The binder covers a largely hydrophobic patch on an HPr domain-containing protein from Aeribacillus, where a helix bearing leucines and phenylalanines lies beside a strand, with charged loops at the rim. The binder is a nanobody, numbered sequentially along its chain and not by an antibody scheme. All structures and outcomes here are computed from models of the interface, not measured.

Target sequence: MKKHEISVYLTKEMEPEYVISLVHEAIKFNSYILFQTKKLQLNAKSVLSMLGFSAFLEGHVVISAEGEDSLEAVKNLQDFLSPKCSKATSLA

Starting nanobody: QVQLVETGGGLVQAGGSLRLSCVASGGTIRLNAVGWFRQAPGKERDFVAGISITFGTIYYQDSVKGRFTISRDNAKNTVYLQMNSLKPEDTAVYYCKAVFTDYSAGGKRYRVWGRGTLVTVSS

At the start, the binder's CDR2 lays Ser52, Phe55, Thr57 and Tyr59 across the target helix, from Leu48 to Phe53. Binder Ala33, Phe37 and Phe47 gather around target Phe56, while Lys97 and Arg111 of CDR3 form salt bridges with the acidic rim.

Versus the starting design, the T57L variant is probably the stronger binder. Both threonine and leucine at this CDR2 position rest against target Leu48 and Phe53, but the longer, fully nonpolar leucine presumably suits that greasy pair better. Although binder Ser52 loses its contact with Phe53, Leu57 is carried forward in the running best.

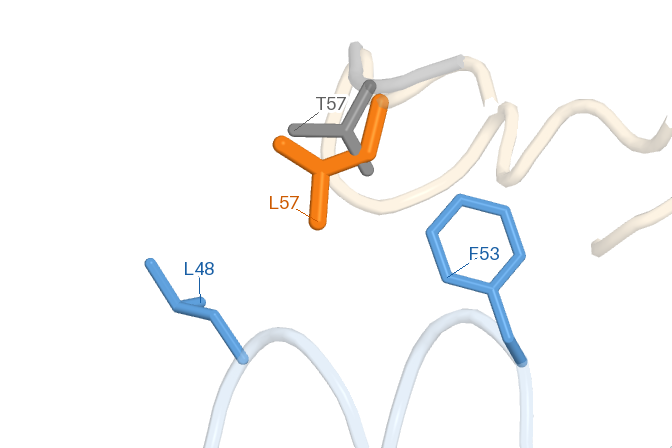
The T57L swap beside target Leu48 and Phe53, with the old side chain gray, the new one orange and target residues blue. In every panel, a dashed line is a polar contact in that particular model; the description keeps to bonds found in a majority of the models.

Adding I51F and R111K to the binder should make binding weaker. Binder residue 51, in CDR2, only grazes target Phe53 either way. In CDR3, lysine gives up the packing and salt bridge that arginine makes with target Glu13. That loss may contribute, but the trial cannot separate the swaps, and neither is kept.

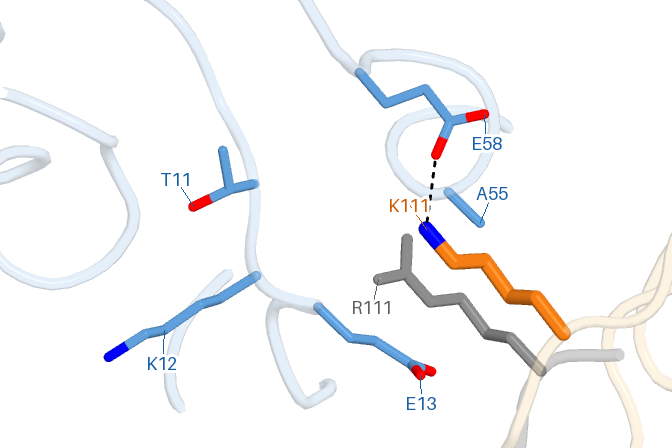
The R111K swap with target Glu13, Ala55 and Glu58.

Engineered into the running best, V99F is predicted to loosen binding greatly. Binder Val99, in CDR3, just brushes target Ala55. Phenylalanine finds no stable contact, and binder Lys97 loses its hydrogen bond to the Ala55 backbone, suggesting that the ring disturbs the loop's fit. Valine stays.

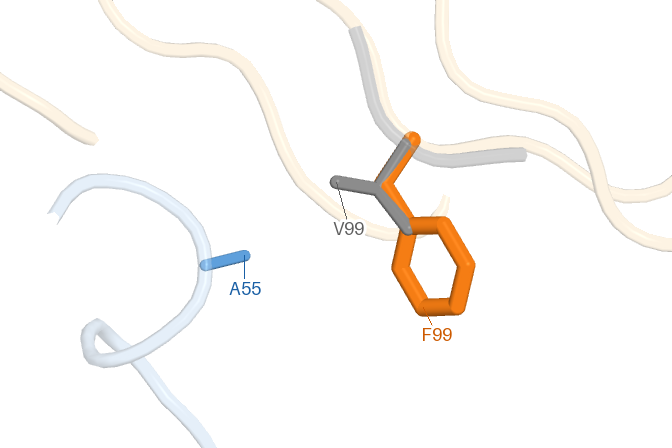
The V99F swap near target Ala55.

If T28I and A33S are introduced into CDR1, binding is expected to improve. Binder residue 28 makes no lasting target contact in either form, and Ser33 sits against target Phe56 as alanine does. Binder Lys97 now reaches Phe56 too, while binder Trp113 leaves target Glu58. A small resettling around Phe56 could explain the gain, though neither swap can claim it alone. Both are carried forward.

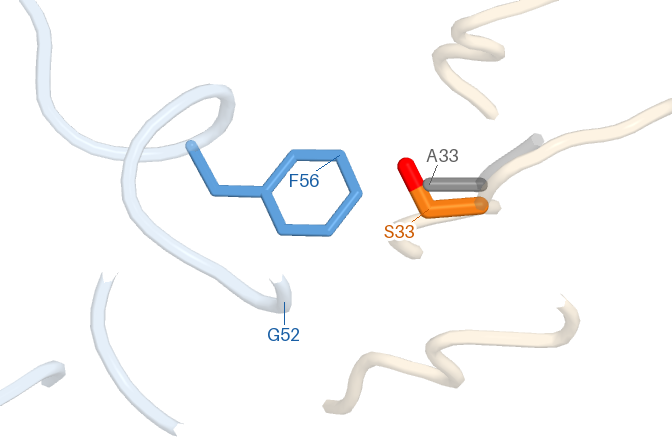
The A33S swap beside target Gly52 and Phe56.

Versus the running best, the Y59S variant is probably a far weaker binder. Binder Tyr59 spans strand and helix, touching target Leu40, Leu42 and Phe53 and hydrogen bonding to the backbone of target Gln41. Serine retains only the Phe53 contact, apparently too short to bridge the two, so tyrosine stays.

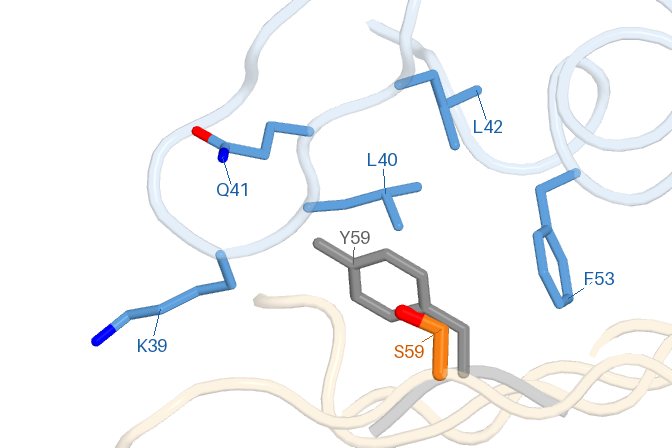
The Y59S swap among target Leu40, Gln41, Leu42 and Phe53.

Adding L57V should weaken binding. Valine still meets target Phe53 but no longer reaches target Leu48, and a new hydrogen bond from binder Ser33 to the backbone of target Gly52 does not make up the difference. Reach seems to matter here as well as hydrophobicity, and Leu57 remains.

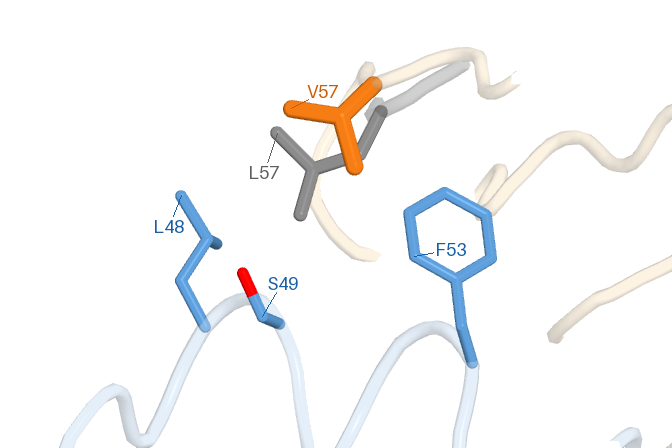
The L57V swap with target Leu48, Ser49 and Phe53.

Built into CDR2 together, S52G and L57F are predicted to loosen binding severely. In the running best, binder Ser52 lies against target Gly52, and binder Leu57 against target Leu48 and Phe53. The variant cannot be placed reliably on the target, so there are no new contacts to read. A floppier loop or a bulky ring could be responsible, and both swaps are dropped.

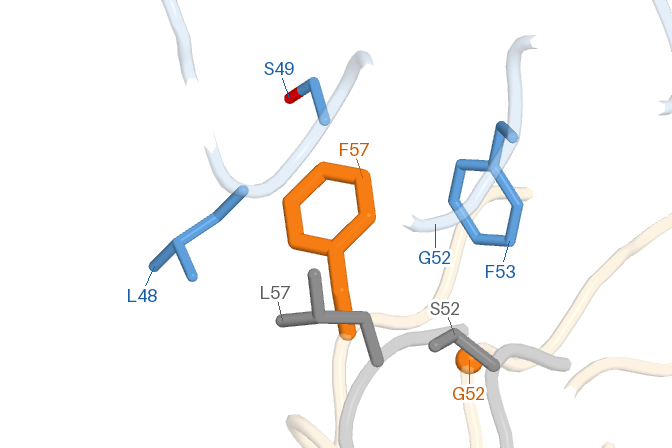
The S52G and L57F swaps with target Leu48, Gly52 and Phe53.

If G50D is introduced, binding is expected to weaken sharply. Binder Gly50, in CDR2, lies just within reach of target Phe53, and with aspartate there is no trustworthy binding position. The likely difficulty is a charged side chain forced into a tight, nonpolar space. Glycine stays.

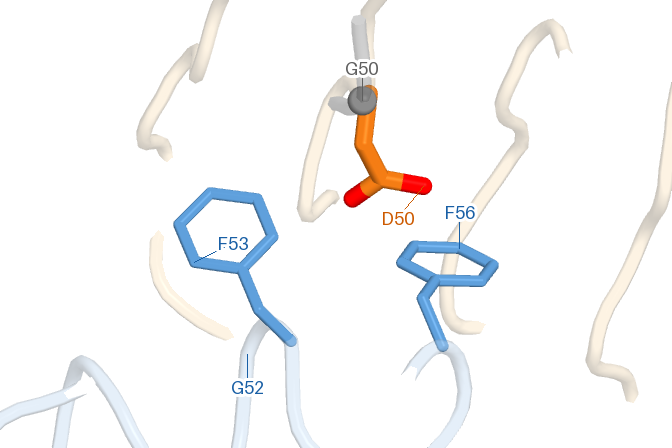
The G50D variant laid onto the earlier design's pose, with target Gly52, Phe53 and Phe56.

Against the running best, the variant with L57F and R109S is probably the weaker binder. Binder Phe57 still contacts target Leu48 and Phe53, and Ser109 in CDR3 still contacts target Pro16. Elsewhere, binder Ser52 comes off target Gly52, and binder Lys97 trades its salt bridge with target Glu58 for one with Glu13. These shifts do not single out either swap, and neither is retained.

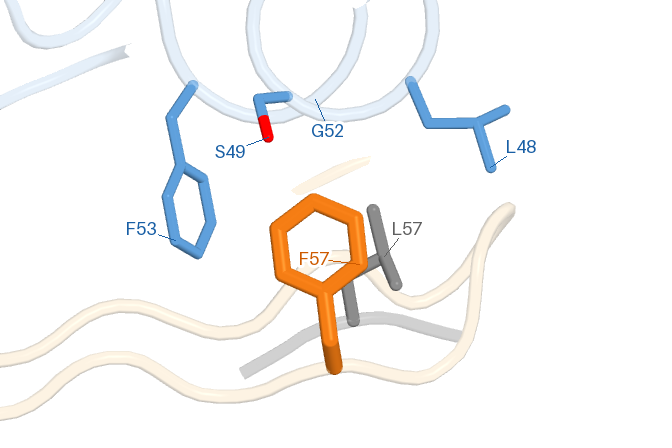
The L57F swap beside target Leu48, Gly52 and Phe53.

Adding R111E to the binder should make binding tighter. Arginine touches target Glu13 and Ala55 and forms a salt bridge with Glu13, whereas glutamate stays against Glu13 and brings like charges together. Binder Lys97 also loses its salt bridge to target Glu58, although binder Trp113 regains contact with that residue. The contacts do not explain the gain, but Glu111 joins the running best.

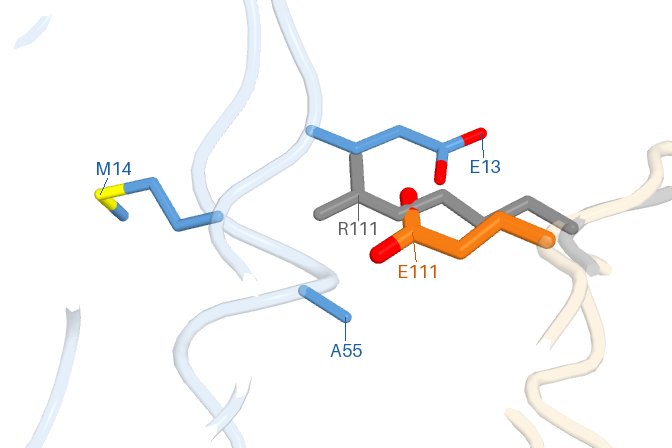
The R111E swap with target Glu13, Met14 and Ala55.

Engineered into this running best, S33F is predicted to loosen binding drastically. Binder Ser33 sits directly against target Phe56, and the phenylalanine variant yields no dependable complex. There is probably no room for another ring here, so serine stays.

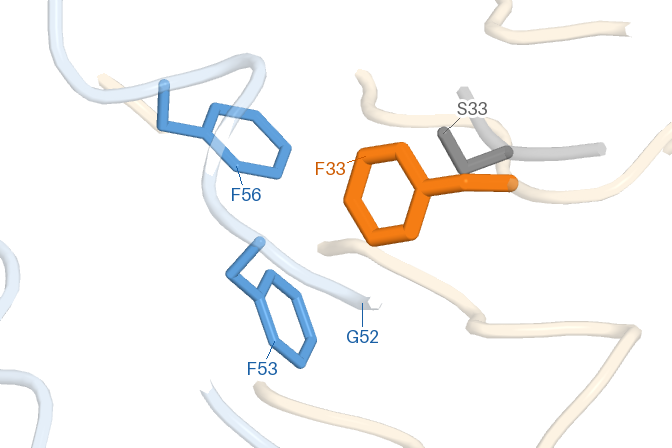
The S33F swap with target Gly52, Phe53 and Phe56.

If S52N is introduced, modelled binding weakens. Asparagine keeps serine's contact with target Gly52 and adds a hydrogen bond to its backbone, but binder Ser33 and Lys97 both come away from target Phe56. The larger side chain may buy its hydrogen bond at the cost of more valuable packing nearby. Ser52 is retained.

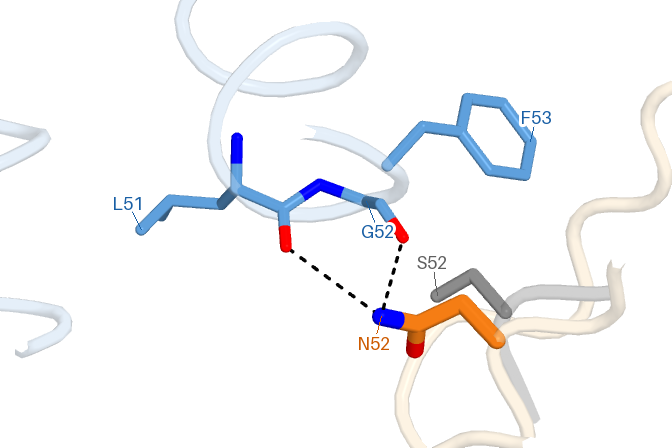
The S52N swap beside target Leu51, Gly52 and Phe53.

Versus the running best, the F55Y variant is probably an equally good binder. Either ring at this CDR2 position lies on target Leu48 and Leu51, which may be why the hydroxyl is tolerated. Contact with target Gly52 goes, while binder Lys97 recovers its salt bridge with target Glu58. With no clear gain, Phe55 stays.

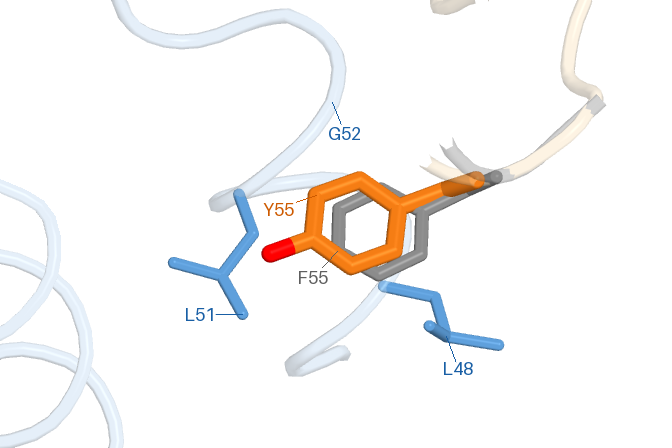
The F55Y swap with target Leu48, Leu51 and Gly52.

Adding I58L and E111K should make binding weaker. Binder residue 58, in CDR2, only skims target Phe53 in both forms, and Lys111 touches target Glu13 without the like-charge pairing. Binder Ser52 gains target Phe53, and target Glu58 exchanges contact with binder Trp113 for a salt bridge to binder Lys97. Much of that looks favorable, so the contacts leave the result unexplained. Neither swap is kept.

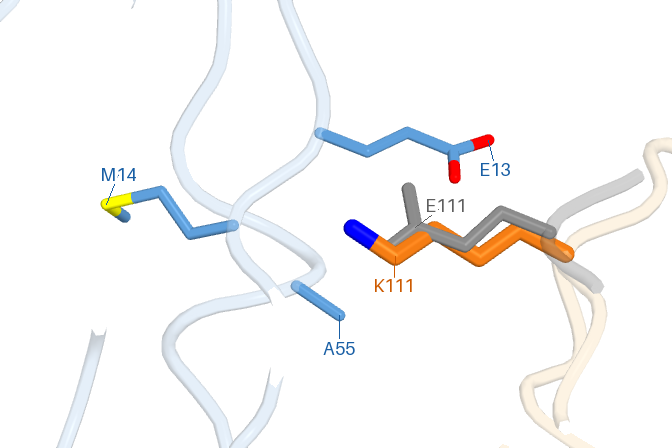
The E111K swap near target Glu13, Met14 and Ala55.

Engineered in together, S33N and G50Q are predicted to loosen binding greatly. Binder Ser33 abuts target Phe56, and binder Gly50 lightly touches target Phe53 and Phe56. With both enlarged, no convincing docking emerges. Crowding of the target's rings is plausible, though either swap might suffice, and both are discarded.

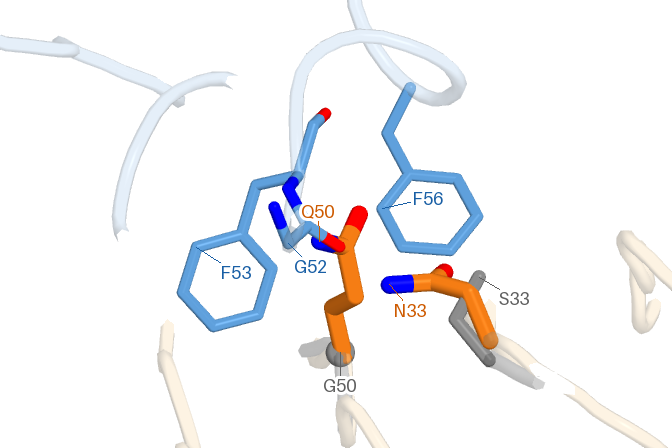
The S33N and G50Q variant laid onto the earlier design's pose, with target Gly52, Phe53 and Phe56.

If S33V and E111R are introduced, binding is expected to weaken. Binder Val33 touches target Phe53 as well as Phe56. Binder Arg111, still against target Glu13, adds a salt bridge to Glu58 and a hydrogen bond to the Ala55 backbone. The framework picks up target Lys38, and binder Ser52 gains Phe53. However, binder Phe47 loses target Lys39, binder Phe55 loses target Leu48, and binder Lys97 loses its own bond to Ala55. The nanobody seems to shift into a poorer fit, which cannot be assigned to one swap, and both are dropped.

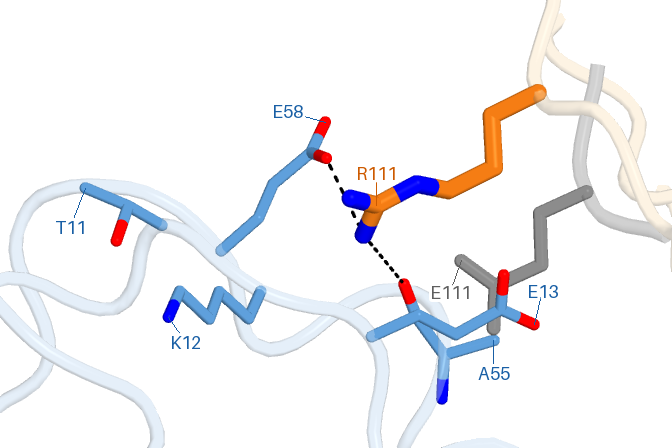
The E111R swap with target Glu13, Ala55 and Glu58.

The best design overall carries T28I, A33S, T57L and R111E. Its interface is modelled with confidence, and it is predicted to bind far better than the start.

Final nanobody: QVQLVETGGGLVQAGGSLRLSCVASGGIIRLNSVGWFRQAPGKERDFVAGISITFGLIYYQDSVKGRFTISRDNAKNTVYLQMNSLKPEDTAVYYCKAVFTDYSAGGKRYEVWGRGTLVTVSS

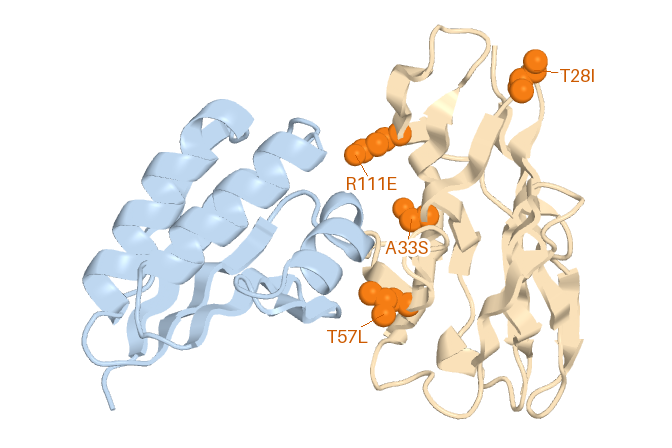
The final complex, with the target pale blue, the binder pale orange and the side chains that differ from the start as orange spheres.

Against this target, the predictions favor nonpolar side chains long enough to cover the helix: leucine at binder position 57 for target Leu48 and Phe53, and phenylalanine or tyrosine at 55 for target Leu48 and Leu51. They strongly favor keeping binder Tyr59, which links the helix to the backbone of the strand. Around target Phe56, the best model retains binder Phe37, Phe47 and Lys97, the last also hydrogen bonded to the backbone of target Ala55.

Where the helix comes close, the predictions prefer small binder residues: serine or alanine at 33, glycine at 50, serine at 52 and valine at 99. Extra bulk at these positions, or a negative charge at 50, is best avoided. At the acidic rim they favor glutamate over arginine at binder position 111, for reasons the contacts do not reveal, so an added salt bridge or hydrogen bond is not by itself grounds to expect tighter binding.